The chemical problem at this site on a Desulfobacteraceae serine acetyltransferase was to cover exposed loops in which aliphatic side chains and bare backbone lay among charged groups. A binder had to bury the greasy patches while giving polar atoms partners in place of water.

Target sequence: MIDLDTIREDVRRMHGQATAPGRRQLWFQVFRLAWKEPLFFRILVLRHYQWSNRKGLRNLPLMWIANFRLKAYVEINTLAIGPGLRIYHGDGIVIASGAVIGRGMTLEHQVTIGNRIGHEGELGCPTIGDDVFIGVGAKVLGAIRIGNNVRIGANAVVLHDVPDNATVVGVPGKVVRIAGMCPEEADAETD

Starting 64-residue minibinder: SAEKILKRFDSLPPKHQPMRTRPYLLKALANELTDEERKEFLKEMLKRMKDNPEAQKNIKKALQ

Modelled complex:
């Protein structure tokens, strides 16, 4: 059975929806939401793959077909993604197989999370903490750490570690704010 | 496999390894493992973090 706590968080993140208290009612809510929201259906396919992998089972044929067709649209190549994934628009998203992502990730479209070409260690994908927002067109690349509660601005190219609570913008990505710090303290943390 | 995930952990710089012991990151990594492999992963992660009580607490919570 798909982890109920995970699917409840996915439902909660979709338009702030309250989750049904009963299991049967929850699954009615899940299937209704997947029917109405194609991007929630994409997340449901991911959660099916996590469950089937955990149990050593074959994927359902319809889920295999769905994953195959949706891959050109939203390419997710890792199972290491925590609960509460929210995808606002689903075009041009690529998440590489080495990526590890905590809970509460928010993605906009045209986002890449993956390797850096030309770097030593070909398995170098980002580790991204909890409650991270990645704005449209951003690239998060390499064997780097992105902390919790980080905001990555539109079209930012993030190639270095980002501390918790930071906001990163630009090319190359630079920390411009750390929540709860004055500008002078924030500059010292990112140096 | 658990062995493959542990090799990926060991290849990280020491300064990055504590990041992967945060509860939801451990839970995320565990999605790549079968139920059987998770038991081995738990044992090895607790062994590696024997000198870090906070990490041990997070590991137990994430993989229960």
């Amino acid at each position: 059975m798909i982890d109920l706590d995970t699917i409840r968080e996915d439902v909660r993140r979709m338009h702030g929806q309250a989750t049904a208290p009963g299991r049967r009612q929850l699954w009615f809510q899940v299937f209704r939401l997947a029917w109405k929201e194609p991007l929630f259906f994409r997340i449901l396919v991911l959660r099916h793959y996590q469950w089937s992998n955990r149990k050593g089972l074959r994927n359902l044929p319809l889920m295999w077909i769905a994953n195959f067709r949706l891959k050109a649209y939203v390419e997710i190549n890792t199972l290491a993604i925590g609960p509460g994934l929210r995808i606002y628009h689903g075009d041009g998203i690529v998440i590489a197989s080495g990526a590890v992502i905590g809970r509460g990730m928010t993605l906009e479209h045209q986002v890449t999370i993956g390797n850096r070409i030309g770097h030593e260690g070909e398995l170098g994908c980002p580790t991204i903490g909890d409650d991270v927002f990645i704005g449209v067109g951003a690239k998060v690349l390499g064997a780097i750490r992105i902390g919790n509660n980080v905001r990555i601005g539109a079209n930012a190219v993030v190639l270095h570690d980002v501390p918790d609570n930071a906001t990163v913008v630009g090319v190359p990505g630079k920390v411009v704010r750390i929540a709860g710090m004055c500008p002078e303290e924030a500059d010292a943390e990112t140096d | 496999s658990a062995e493959k995930i542990l090799k990926r952990f060991d290849s990280l710089p020491p300064k990055h390894q504590p990041m992967r012991t945060r509860p939801y990151l451990l839970k995320a990594l565990a999605n790549e493992l079968t139920d059987e492999e998770r038991k081995e992963f738990l044992k090895e992660m607790l062994k590696r973090m024997k000198d870090n009580p906070e990490a041990q607490k997070n590991i137990k919570k994430a993989l229960q």

All structures and binding outcomes were computational estimates, and none was measured. Mutations always refer to the binder, and each mutant was compared with the working design, the best up to that point.

In the M19K/L33D mutant, predicted recognition of the target was far poorer than in the starting design. Binder M19 had packed against target T127, I128 and R145, while loop residue L33 only grazed the target. No reliable pose emerged. Lysine may have been unwelcome beside R145, but the mutations were not separated.

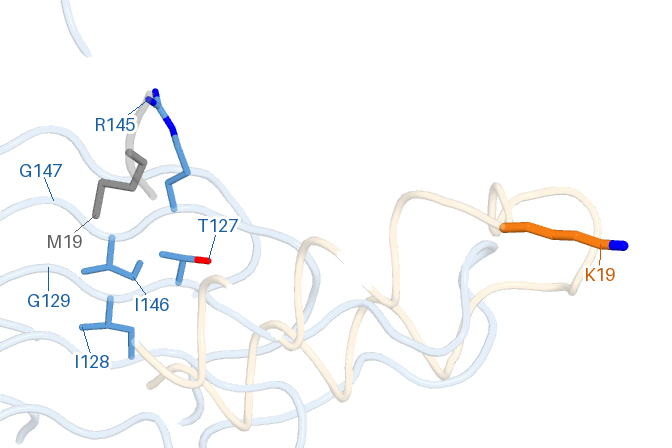
M19K overlaid on the earlier pose near target T127, I128 and R145, with the old side chain gray, the new one orange and target residues blue. Only one of the repeated predictions is pictured each time, with dashes for its possible hydrogen bonds; the discussion ignores those that don't recur across predictions.

A28L sharply worsened predicted affinity. In helix 3, the alanine had rested on target A80 and I81; leucine met V100 instead, and binder H16 and R22 lost their hydrogen bonds to the target. The extra bulk probably disturbed a close fit.

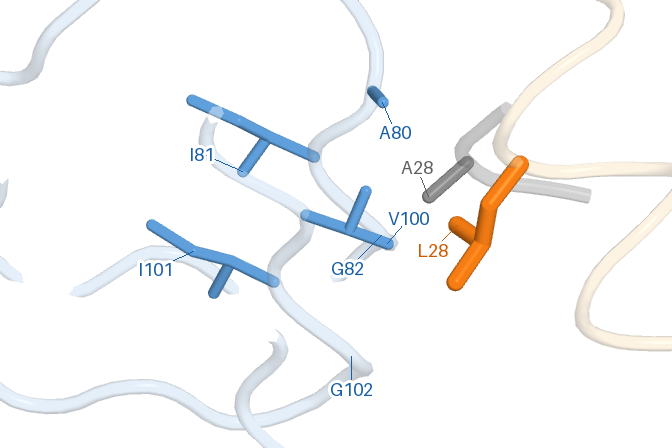
A28L with target A80, I81 and V100.

Swapping in L29A/D35M left a much weaker predicted binder, with no dependable pose. Binder L29 had covered target V100, and D35, in helix 4, had formed salt bridges with target R54 and K55. Losing either the hydrophobic cover or the charge pairing could have been responsible.

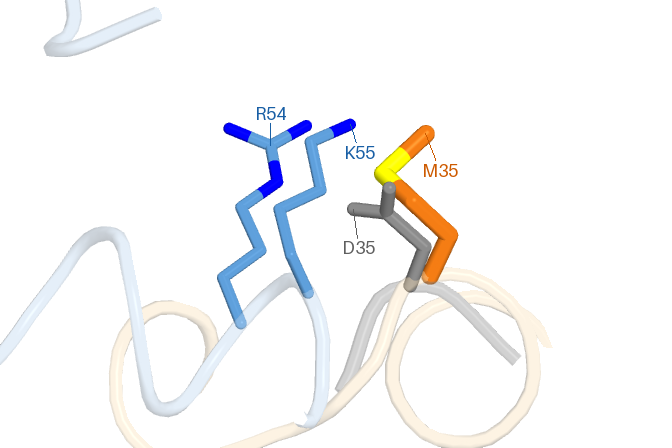
D35M overlaid on the earlier pose beside target R54 and K55.

For the binder carrying R8P, modelled association was strongly disfavored, and no pose was trustworthy. The arginine had hydrogen-bonded to the backbone of target G98. Proline could not donate that bond and may also have distorted helix 1.

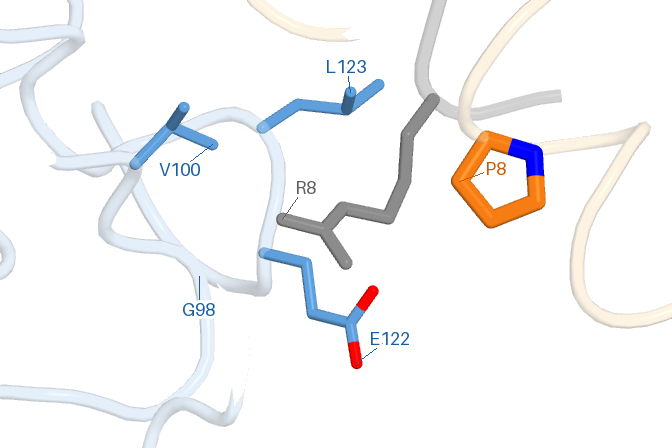
R8P with target G98, V100, E122 and L123.

In the R22H/Y24N mutant, predicted recognition improved. At loop position 22, histidine kept arginine's hydrogen bond to target N148 but lost the salt bridge to D164. In helix 3, asparagine gave up tyrosine's contact with target P83, stayed against R103 and D130, and added a hydrogen bond to D130. A compact donor plausibly suited that carboxylate, though neither mutation was tested alone. Both entered the working design.

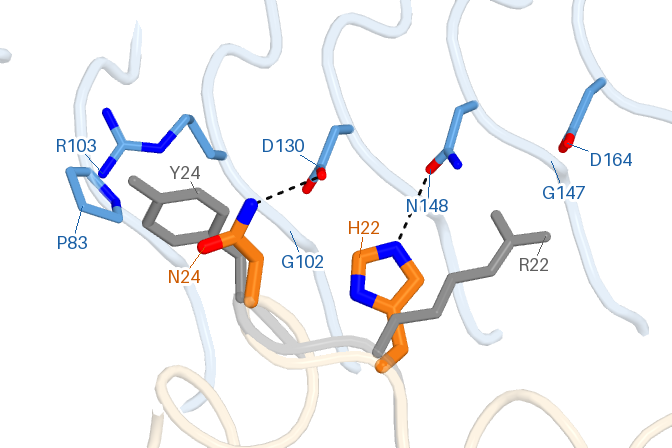
R22H/Y24N with target R103, D130, N148 and D164.

H22N/T34Q worsened predicted affinity. Binder residue 22 switched its hydrogen bond from target N148 to D130, while residue 34 remained at the fringe of the interface. Binder H16 and L25 also lost packing on target I144 and V100, respectively, which may have contributed.

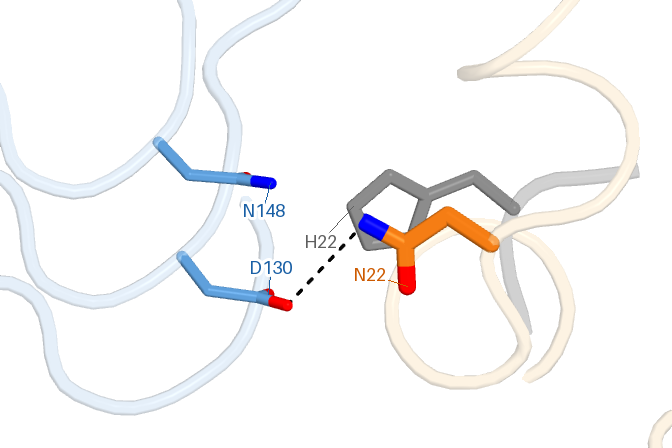
H22N with target D130 and N148.

Swapping in R20W gave a stronger predicted binder. In the working design, this helix 2 arginine had no persistent target contact. Tryptophan packed on target V100 and T127 and hydrogen-bonded to T127, so the indole's combination of a broad nonpolar face and an NH donor probably suited the spot. The mutation was kept.

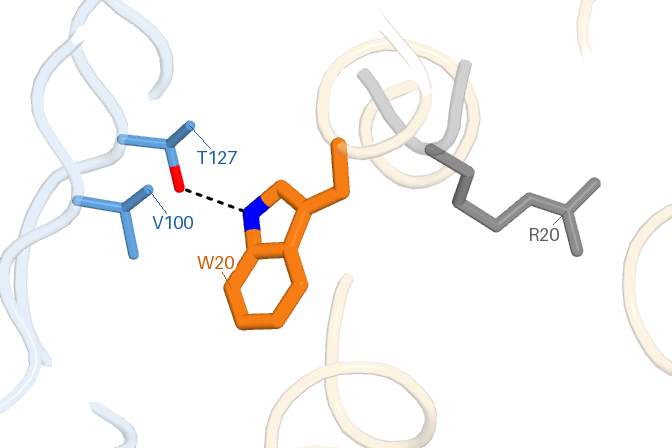
R20W with target V100 and T127.

For the binder carrying L33K, modelled association was heavily disfavored, with no credible pose. The leucine had only brushed target N53 and R54, so its contacts did not explain the loss. It may have supported the binder's own fold.

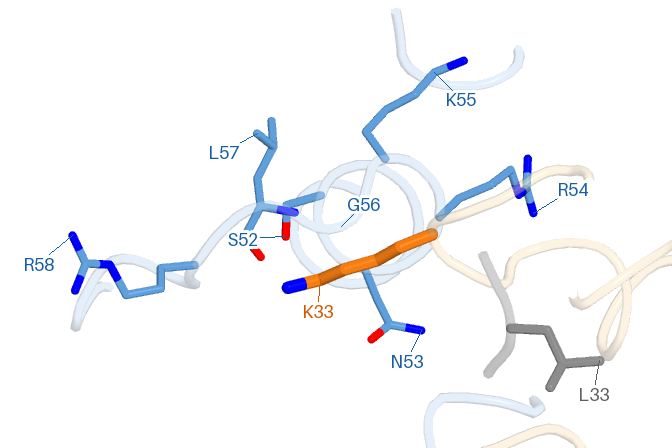
L33K overlaid on the earlier pose near target N53, R54 and K55.

In the M19A/L33P mutant, predicted recognition was far poorer, and again no pose could be trusted. Alanine lacked methionine's reach toward target T127, I128 and R145, while proline constrained the binder's loop. Since changing L33 alone had already been costly, the part played by M19 remained uncertain.

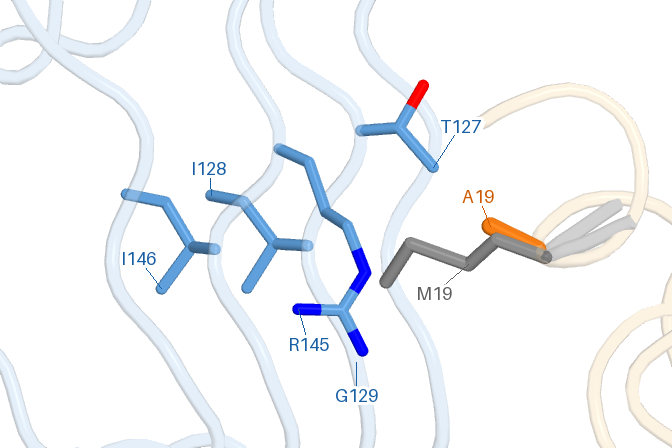
M19A overlaid on the earlier pose near target T127, I128 and R145.

N24H left predicted affinity about the same. Like asparagine, histidine lay against target R103 and D130 and hydrogen-bonded to D130, suggesting that either donor could serve. The working design retained N24.

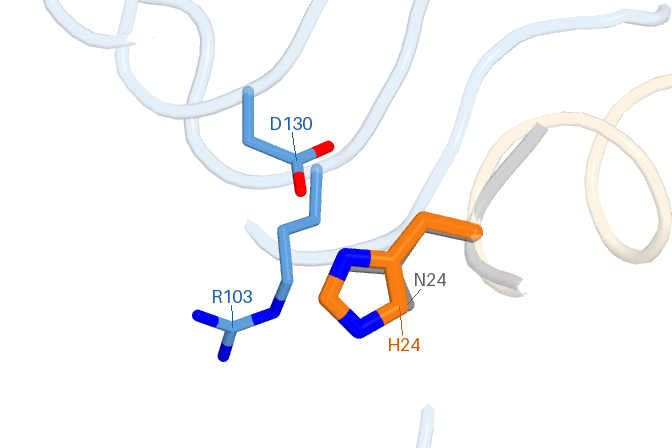
N24H with target R103 and D130.

Swapping in K15F/K27R produced a much weaker predicted binder without a reliable pose. Binder K15 had formed a salt bridge with target D161, and K27 with target D3. Phenylalanine removed a charge whereas arginine preserved one, making K15F the likelier cause, though it was not isolated.

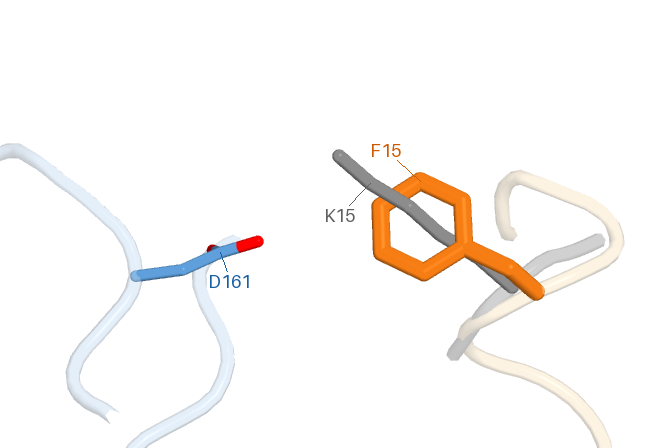
K15F overlaid on the earlier pose beside target D161.

For the binder carrying W20R/L25M, modelled association was strongly disfavored. The restored arginine made no lasting contact, forfeiting tryptophan's packing and hydrogen bond. In helix 3, methionine lay on target V100 and I128, whereas leucine had met I101. The result fitted the earlier benefit of W20, but the shifted packing could also have mattered.

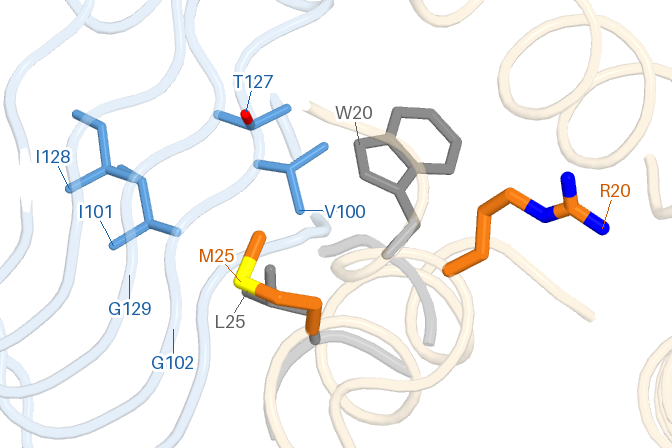
W20R/L25M with target V100, I101, T127 and I128.

In the H22R/E32Q mutant, predicted recognition improved. Binder H22 had by then lost steady contact; arginine recovered the hydrogen bond to target N148 and the salt bridge to D164, despite lying near positively charged R145. At the end of helix 3, glutamine lost glutamate's hydrogen bond to target T78 but kept the backbone bond to N53 and the packing on L79 and A80. A neutral amide may have been easier to bury there, although credit could not be divided. Both mutations joined the working design.

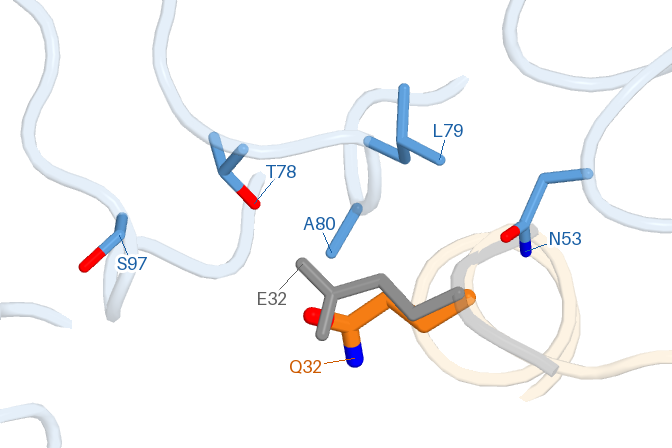
E32Q with target N53, T78, L79 and A80.

A28L/T34Y greatly worsened predicted affinity. This time leucine stayed on target A80 and I81 and also reached G82, while tyrosine brought the peripheral position 34 against target R54 and K55. Neighboring binder residues L25 and N31 lost packing on target I101 and Q50, respectively. As with A28L alone, crowding was a plausible explanation.

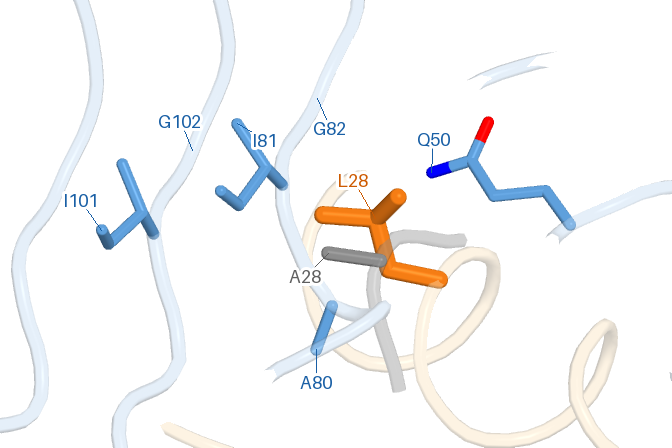
A28L with target A80, I81 and G82.

Swapping in R22N/L25D left a far weaker predicted binder, with no dependable pose. Asparagine could not replace arginine's salt bridge to target D164, and aspartate put a charge where leucine had covered target V100 and I101. Either could have hurt, with burial of the carboxylate likely to be especially costly.

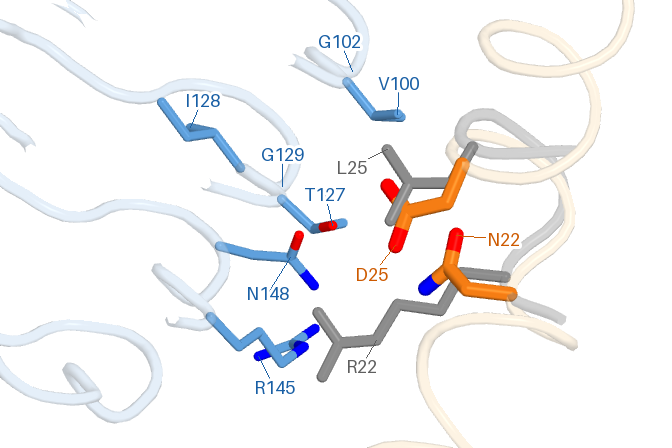
R22N/L25D with target V100, T127, R145 and N148.

The best design overall was the H22R/E32Q mutant. With R22 restored, it differed from the start by R20W/Y24N/E32Q and was predicted to bind far better, through a confidently modelled interface.

Final sequence: SAEKILKRFDSLPPKHQPMWTRPNLLKALANQLTDEERKEFLKEMLKRMKDNPEAQKNIKKALQ

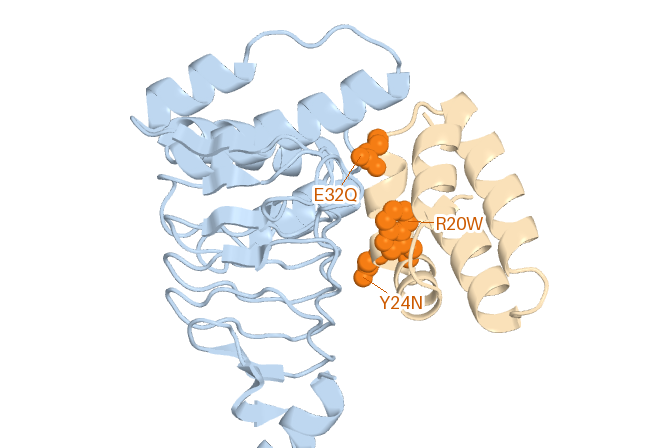
The final complex, with the target pale blue, the binder pale orange and side chains that differ from the start as orange spheres.

The predictions favored a binder with a closely fitted nonpolar center: tryptophan at 20 against target T127, a small alanine at 28 against A80 and I81, and aliphatic side chains at 19, 25 and 29 over target I128, I101 and V100. Around it, they favored arginine at 8 for the target backbone at G98, and asparagine or histidine at 24 for D130. The best design also paired binder K15 with target D161, R22 with D164, and D35 with R54 and K55, and laid a neutral Q32 on L79 and A80. Support for positions 15, 19, 22, 25, 29, 32 and 35 came only from combined mutations and was less certain. The changes to avoid were leucine at 28, proline at 8, replacement of L33 despite its slight contact, and probably any charge introduced into the nonpolar center.